The starting design was a 70-residue helical minibinder that rested its second and third helices against a largely helical face of the target, a killer suppression protein from the Terrabacteria group.

Target sequence: MELTFATARLQRLFESQRELCRIHGGRCAKKLMTRLADLVAAPTLDEFRRLPGRCHELDGNRRGQLALDVEGGRRLIFSPNGSNIRRADGGLDWALVESVCVLEVVDYHD

Starting binder sequence: DIKEIKKIIKEIVKILMKIMKKKGKPNKEFRFLAFILNFVTDNRDEEEDEEEFLKKLERIFKKLLKAVKQ

The two are predicted to dock like this:
């Protein structure tokens, strides 16, 4: 799929394995890169869904976003890009999603 | 043979980066795909079979080539 990034700073972070390691630790950085590579290689979000990481839609304050497990309680948060990606009932059609926007990495230590 | 394929891909990426820099700044898409492809070549998941790994490399490499032509 095509990946976009919410900010130029976030994109530069994900283009530097050294910086990912410094901020998130070596194991998490490697998992983040693996998740990104799998996102890039998969043609649709539906194809990506069968891979490890429990990718799922969020609700509440993050409604319209998706979460993907990375390492040690950390999650990659992203949103679908594009138009006409909804079913008739209004739900997201994962097979129509061919681009995603990386939003942030969060830590669920709460 | 997988080792040789990885080595050839890394060399091609280096050559493409040099060409793109000489023509002007490589676009963001090219830089990101080159970075991802280099990571994949260096970090094979041993649970991933050889054919699935090569398929992933092929898909990412094809995207990189499209970015060069744009």
């Amino acid at each position: 799929m095509e990946l976009t990034f919410a900010t130029a700073r976030l994109q530069r972070l994900f283009e530097s394995q050294r910086e990912l390691c410094r901020i998130h630790g070596g194991r998490c950085a490697k998992k983040l890169m693996t998740r990104l590579a799998d996102l890039v290689a998969a043609p649709t979000l539906d194809e990506f869904r069968r891979l490890p990481g429990r990718c799922h839609e969020l609700d509440g304050n993050r409604r319209g976003q998706l979460a993907l497990d990375v390492e040690g309680g950390r999650r990659l948060i992203f949103s679908p890009n594009g138009s006409n990606i909804r079913r008739a009932d209004g739900g997201l059609d994962w097979a129509l999603v061919e681009s995603v926007c990386v939003l942030e990495v969060v830590d669920y230590h709460d | 043979d997988i080792k040789e394929i990885k080595k050839i891909i890394k060399e091609i990426v280096k050559i493409l980066m040099k060409i793109m820099k000489k023509k002007g700044k490589p676009n963001k898409e090219f830089r990101f795909l080159a970075f991802i492809l280099n990571f994949v070549t260096d970090n094979r998941d041993e649970e991933e079979d050889e054919e699935e790994f090569l398929k992933k490399l092929e898909r990412i490499f094809k995207k990189l080539l499209k970015a060069v032509k744009q």

Every structure and effect on binding described here was computed, so each is a presumably reasonable guess rather than a measurement.

Binder helix 2 supplied a hydrophobic ridge of F32, F35, I36 and F39, which ran from target L3 and F5 across M33 and A37 to K30. On helix 3, binder K56 formed a salt bridge with target D38, while R59, I60 and K63 gathered around target V40 and A41. This design served as the initial running best, and each variant was built on the running best of the moment.

With I36L introduced, the predicted affinity of the binder for the target held steady. The isoleucine on helix 2 had touched target A37, and leucine also reached target L36 and V40, while binder F32 lost its contact with V40. The wider reach brought no evident gain, and the edit was not kept.

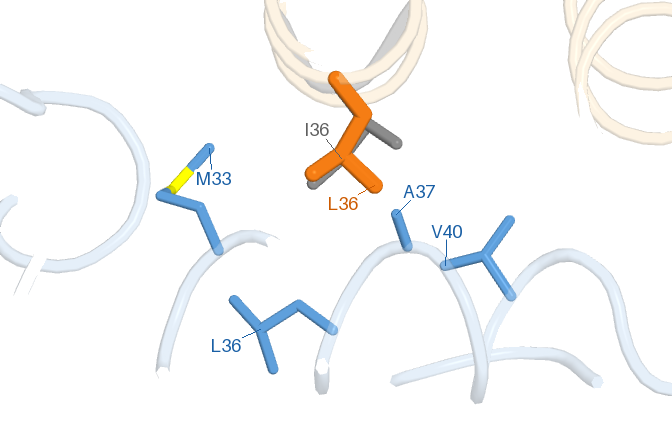
Binder edit I36L, with the old side chain in gray, the new one in orange and target M33, L36, A37 and V40 in blue. In every panel, a dashed line is a polar contact in that particular model; the text follows the consensus of the predictions, so the two can differ.

According to the structural model, K56R decreased binding to the target. Arginine preserved the salt bridge from helix 3 to target D38 but gave up the lysine's contact with target A41. The fit of the side chain's hydrocarbon stem may therefore have mattered along with its charge. Lysine stayed.

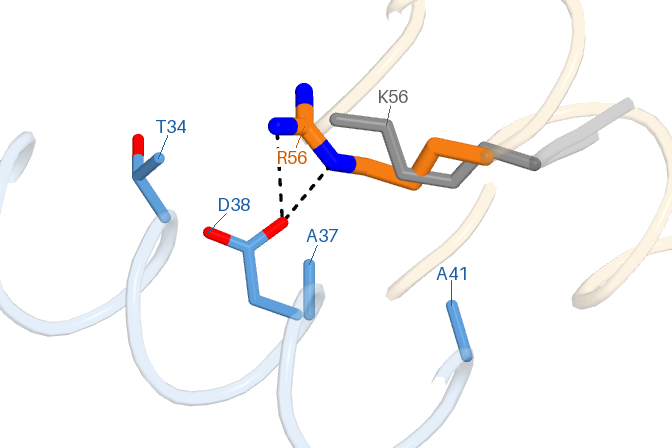
Binder edit K56R beside target T34, A37, D38 and A41.

The F39W variant probably bound the target about equally well. Tryptophan lay against target K30, M33 and T34, as phenylalanine had, and turned the contact with target Q17 into a hydrogen bond. Elsewhere, binder K56 gained target A37 and binder N43 lost target K30. The site seemed to accept a larger ring without rewarding it, so the running best was unchanged.

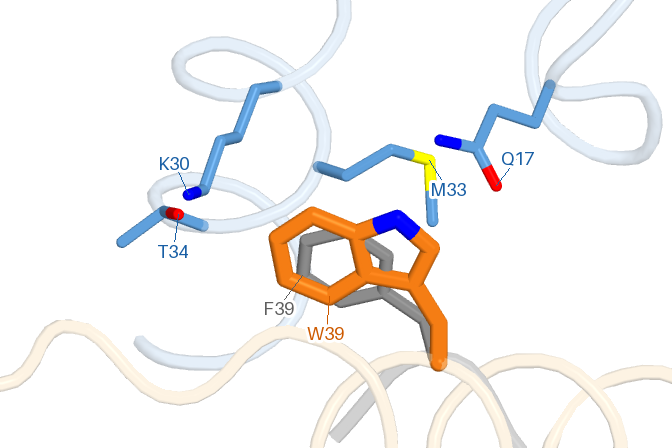
Binder edit F39W beside target Q17, K30, M33 and T34.

After F32I, the binder was predicted to bind more tightly. Phenylalanine had spread over target L3, F5, E15, L36 and V40, whereas isoleucine met only F5 and F14. However, binder K28 gained a backbone hydrogen bond with target Q11, and binder L33 and I60 both reached target V40. The smaller side chain plausibly let the helices seat better, which is why an edit should be judged across the whole interface. This variant became the running best.

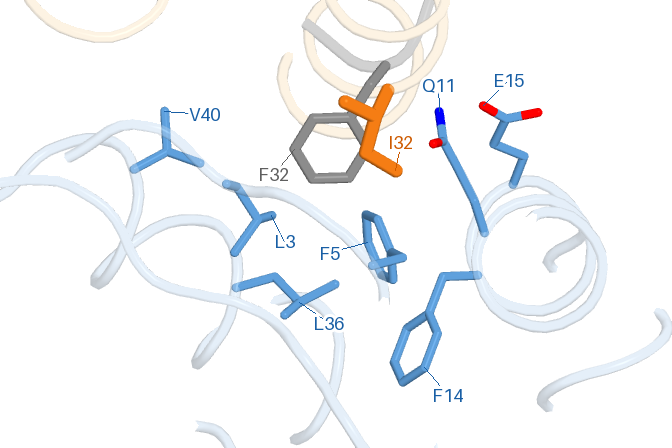
Binder edit F32I among target L3, F5, Q11, F14, E15, L36 and V40.

For F61L, the computed verdict was no effect on binding. Neither side chain at this helix 3 position made lasting contact with the target. Other contacts shifted, with binder I36 and V40 gaining target M33, binder V40 also gaining target A37, and binder I60 losing target A41. The edit was set aside.

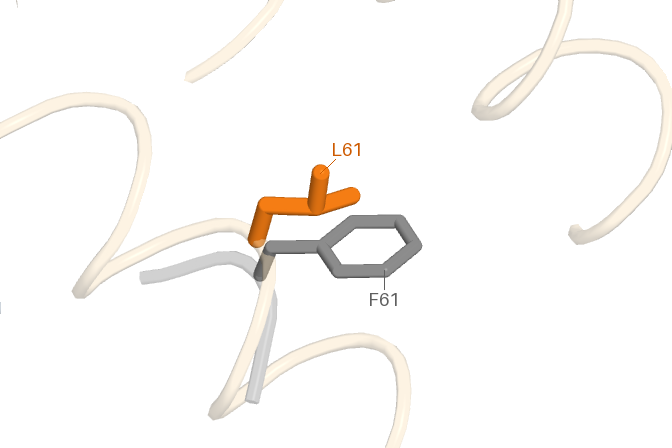
Binder edit F61L, with no target residue near enough to be drawn.

With R31L, I36M and I60T introduced together, predicted affinity fell sharply. Binder R31 had formed a salt bridge with target E15, which leucine could not replace. Binder I60 had covered target A37, V40 and A41, which the smaller, more polar threonine hardly reached. Methionine at position 36 added contacts with target M33 and V40, and the binder loop gained polar links to target K30 and K31. The losses presumably outweighed these gains, though no single edit could be blamed, and none was kept.

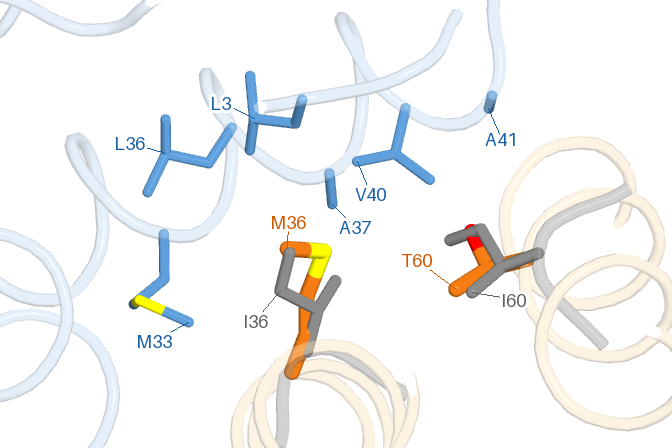
Binder edits I36M and I60T with target L3, M33, L36, A37, V40 and A41.

According to the structural model, the combination of L33V, F35Y and N43Q increased binding. Binder F35 had lain along target F14 through Q17 and against M33. Tyrosine retained E15 and M33 and added a hydrogen bond to the backbone of Q17, chemistry well suited to a spot where nonpolar surface meets exposed main chain.

Meanwhile, binder V33 gave up the leucine's contact with target V40, and Q43 in the binder loop only grazed target K30, where asparagine had rested. Binder I32 lost target F14, and binder E29 came near the similarly charged target E2. The new hydrogen bond was an attractive explanation for the gain, but the edits were not tested separately. All three passed into the new running best.

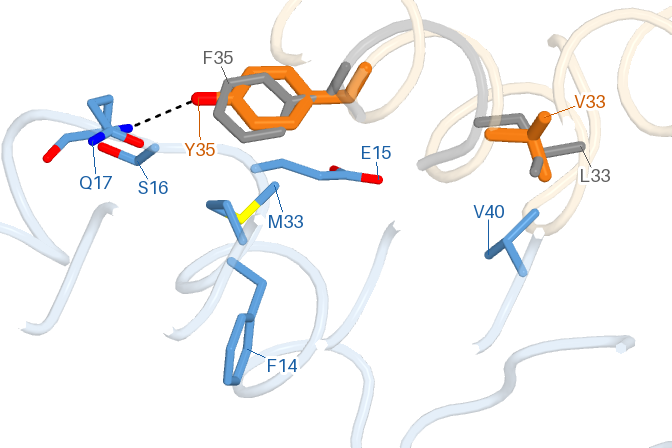
Binder edits F35Y and L33V with target F14, E15, S16, Q17, M33 and V40.

The V33A variant was expected to bind the target less well. Neither valine nor alanine held a steady target contact, and binder I36 even gained one with target V40, so the contacts did not explain the decline. Alanine may have been too small to support the binder's own packing. Valine was retained.

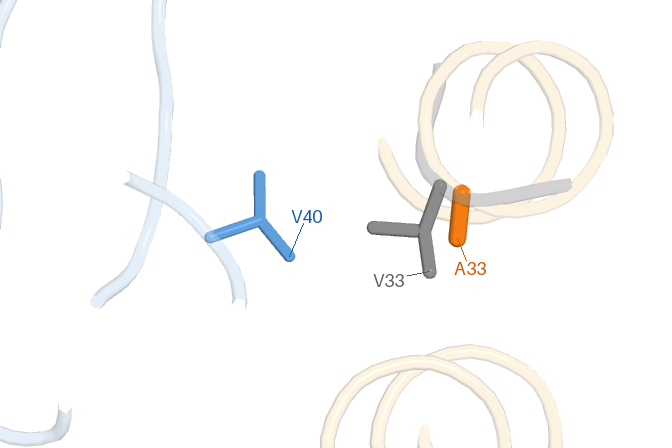
Binder edit V33A near target V40.

After F39N, the modelled binder bound more loosely. Phenylalanine had leaned on target K30 and M33. Asparagine kept M33 and formed a hydrogen bond with target Q17, but lost K30. A small polar group was apparently a poor trade for a broad ring lying against methionine and the stem of a lysine, and the edit was dropped.

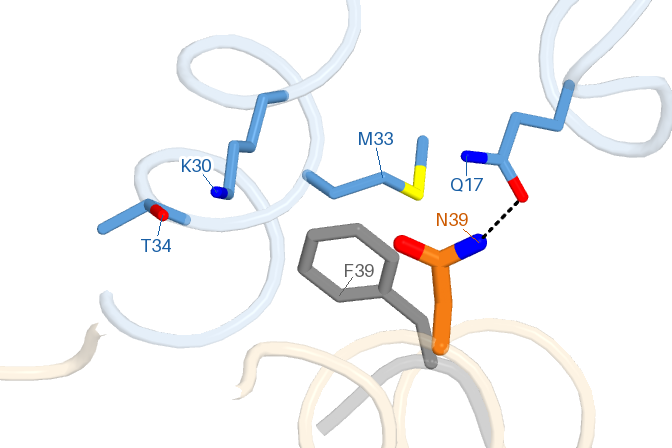
Binder edit F39N beside target Q17, K30, M33 and T34.

For F39G, the predicted effect on binding was unfavorable. With no side chain, position 39 lost target K30 and scarcely met M33. Binder Y35 and I36 picked up contacts nearby, but these did not make up the difference. Glycine both removes nonpolar surface and tends to weaken helices, and either could have contributed. Phenylalanine stayed.

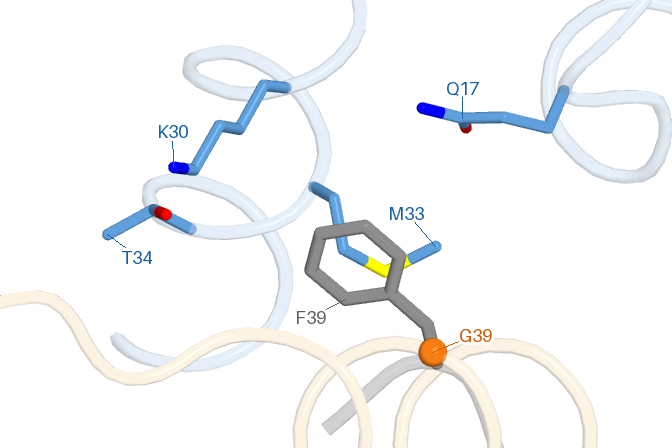
Binder edit F39G beside target Q17, K30, M33 and T34.

With F39Y introduced, computed affinity stayed about level. Tyrosine kept target M33 and exchanged K30 for Q17, while binder Y35 gained a hydrogen bond to the backbone of target E15. Losing K30 was thus not necessarily costly, and an aromatic ring seemed to be what the tolerated residues had in common. The running best did not change.

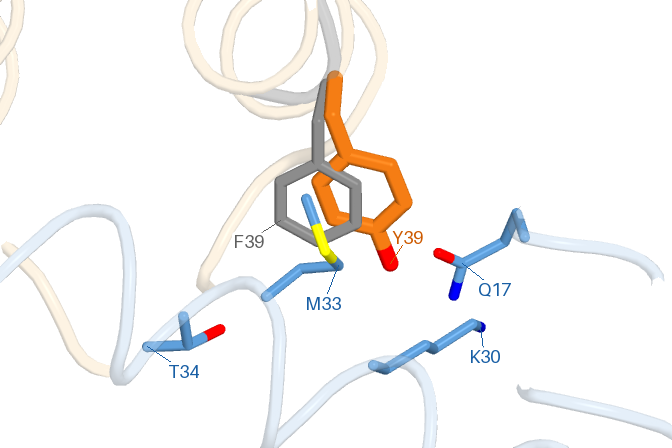
Binder edit F39Y beside target Q17, K30, M33 and T34.

According to the structural model, K28D, F39Y and E48D together left binding essentially unaffected. Binder position 28 kept its backbone hydrogen bond with target Q11 despite the charge reversal, as suits an interaction that does not rely on side-chain charge. Binder Y39 again met target Q17 and M33, and loop position 48 had no lasting target contact with either acid. None of these edits was carried forward.

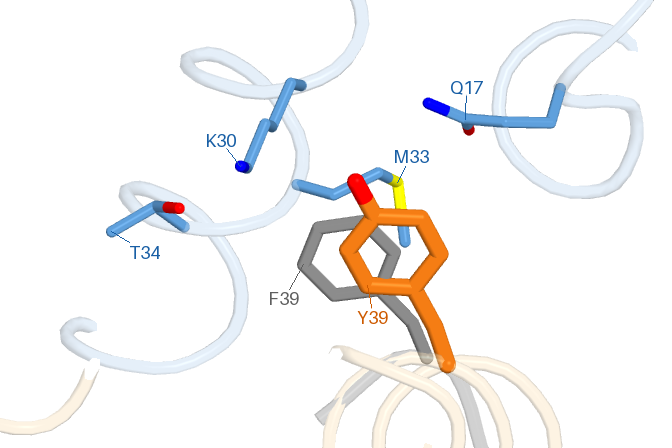
The F39Y edit of this variant, with target Q17, K30, M33 and T34.

The I19E variant was predicted to bind about as well as the running best. This position lay on binder helix 1, and neither residue engaged the target, which probably explained why so large a chemical change mattered so little. Isoleucine remained.

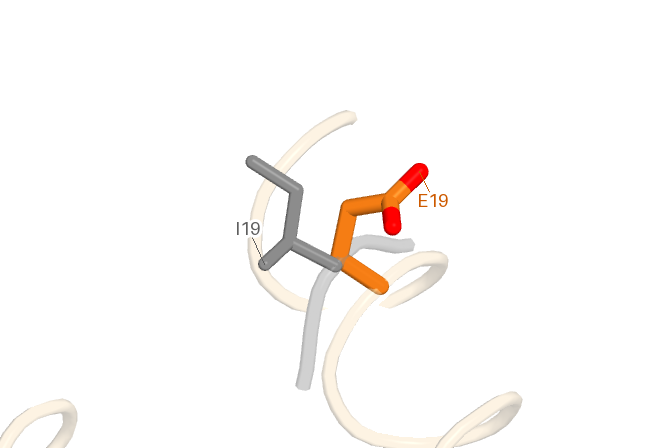
Binder edit I19E, with no target residue close enough to appear.

After K28D, E29S and F39Y, the modelled binder bound much as before. Serine replaced the like-charge pairing of binder E29 and target E2 with a hydrogen bond. Binder D28 kept the backbone bond with target Q11, and binder Y39 lay against target Q17 and M33. Relieving a repulsion might seem helpful, but water may already have screened this one. The variant was not adopted.

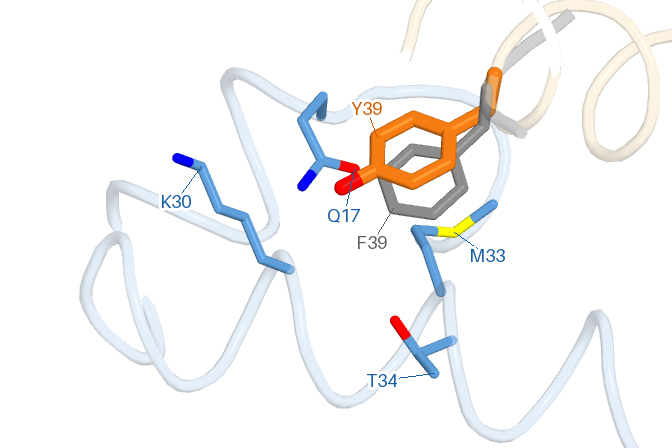
The F39Y edit of this combination, beside target Q17, K30, M33 and T34.

For I32M, F39L and K63V together, the computed effect was unfavorable. Methionine extended from target F5 to Q11, F14 and E15. Leucine traded target K30 for Q17 while keeping M33, and valine held target V40 but lost M1. A longer, more flexible residue at binder position 32 or the missing ring at 39 could have been responsible, but the combination did not distinguish them. The running best stood.

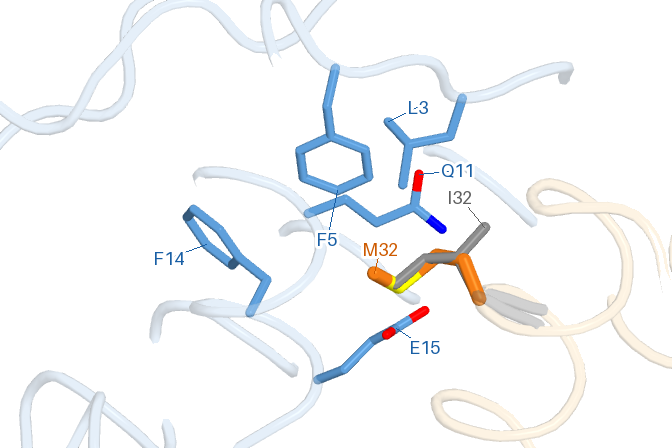
Binder edit I32M among target L3, F5, Q11, F14 and E15.

With K63V introduced alone, predicted affinity held steady. Valine on helix 3 again kept target V40 and lost M1, so the lysine's reach and charge appeared dispensable. This pointed to I32M, F39L or an interplay among the edits as the source of the preceding decline. K63V was not kept.

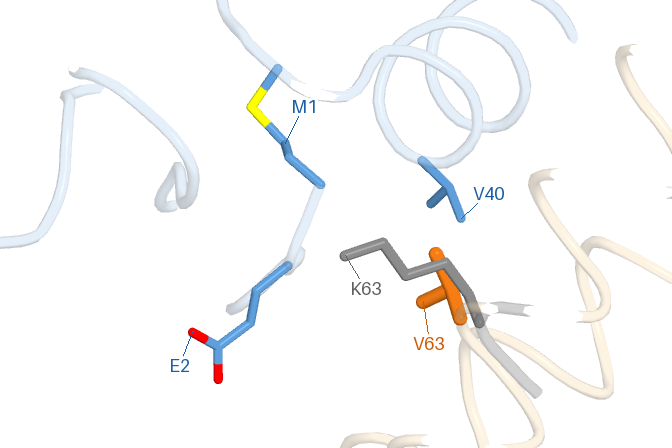
Binder edit K63V near target M1, E2 and V40.

According to the structural model, V33I made no appreciable difference to binding. Like valine, isoleucine formed no persistent contact with the target. Taken with the alanine result, this suggested that binder position 33 needed some nonpolar bulk for an indirect reason, and that valine supplied enough. Valine stayed.

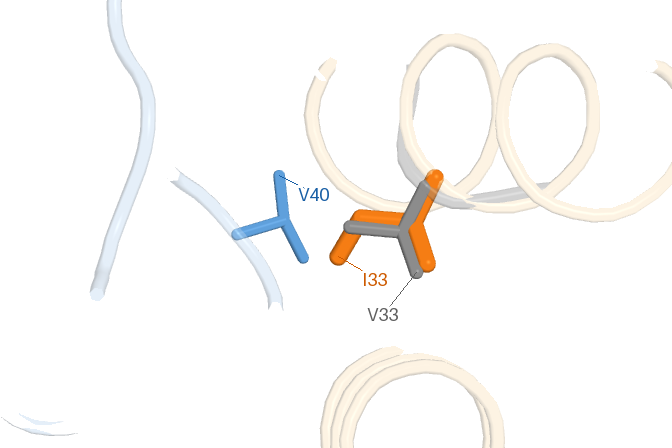
Binder edit V33I near target V40.

The variant carrying Y35F, F39Y and Q43M was predicted to bind worse. Binder F35 regained its broad contact along target F14 through Q17 but lost the hydrogen bond to the Q17 backbone. Binder Y39 touched target Q17, K30 and M33, and binder M43 settled against K30. Since F39Y alone had been neutral, the result was consistent with a useful hydroxyl at position 35, although position 43 had once more changed alongside it. The edits were discarded.

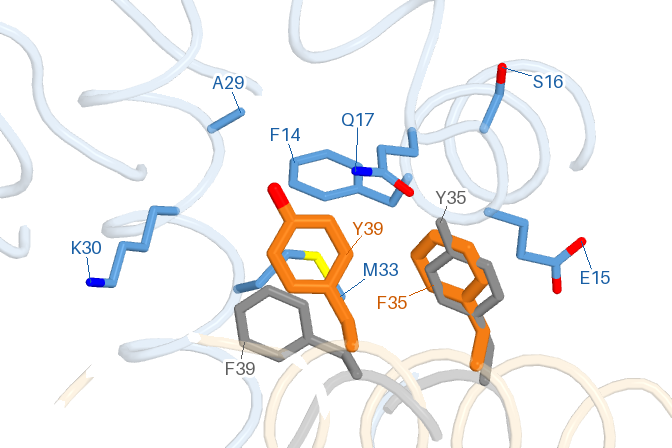
Binder edits Y35F and F39Y with target F14, E15, S16, Q17, A29, K30 and M33.

After V40Y, E52D and K56D, the binder was expected to bind far more loosely, and it took up a different pose. Binder K56 had paired with target D38 and touched A41, whereas aspartate paired with target K31 and touched T34. Binder position 52 went from brushing target R50 to a salt bridge with K31, and position 40 went from skimming target A37 to resting on K30. An acid facing target D38, a bulky tyrosine or both may have displaced the binder. These edits were not retained.

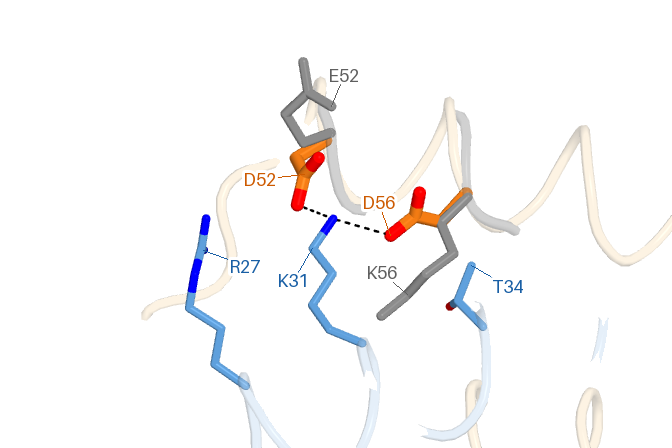
Binder edits K56D and E52D with target R27, K31 and T34, the old binder laid onto the new pose.

The best design overall carried F32I, L33V, F35Y and N43Q. It was predicted to bind better than the starting design, and its interface was modelled with confidence.

Final binder sequence: DIKEIKKIIKEIVKILMKIMKKKGKPNKEFRIVAYILNFVTDQRDEEEDEEEFLKKLERIFKKLLKAVKQ

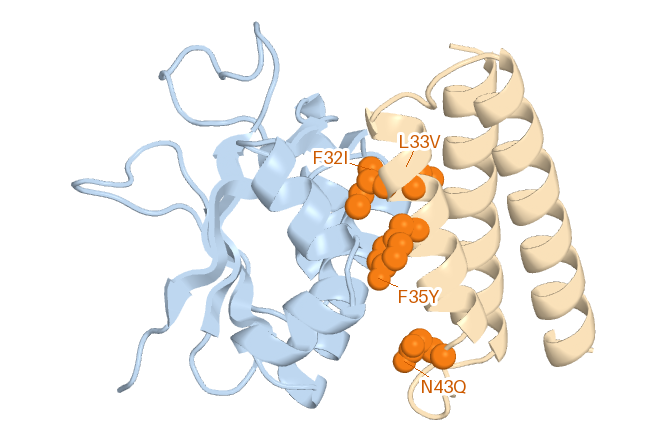
The whole final complex, with the target in pale blue, the binder in pale orange and side chains that differ from the start as orange spheres.

For this target, the predictions favored a nonpolar center bordered by well-placed polar groups. On binder helix 2, that meant a compact isoleucine at 32 against target F5, isoleucine or leucine at 36 against target L36 and A37, and an aromatic ring at 39 over target M33. Tyrosine at 35, bonded to the backbone of target Q17, also appeared to be preferred, though the evidence came only from combined edits. On helix 3, the favored design used I60 to cover target A37, V40 and A41, and lysine rather than arginine at 56 to pair with target D38. Salt bridges from binder R31 to target E15 and from binder R59 to target E47 completed the rim, while binder positions 19, 28, 29, 48, 61 and 63 tolerated the changes tried.

The predictions disfavored asparagine or glycine at binder position 39 and alanine at 33. The largest predicted losses came from combinations that removed the R31 salt bridge along with the I60 contacts, or that reversed the charge at 56 while adding bulk at 40, and new contacts elsewhere made up for neither.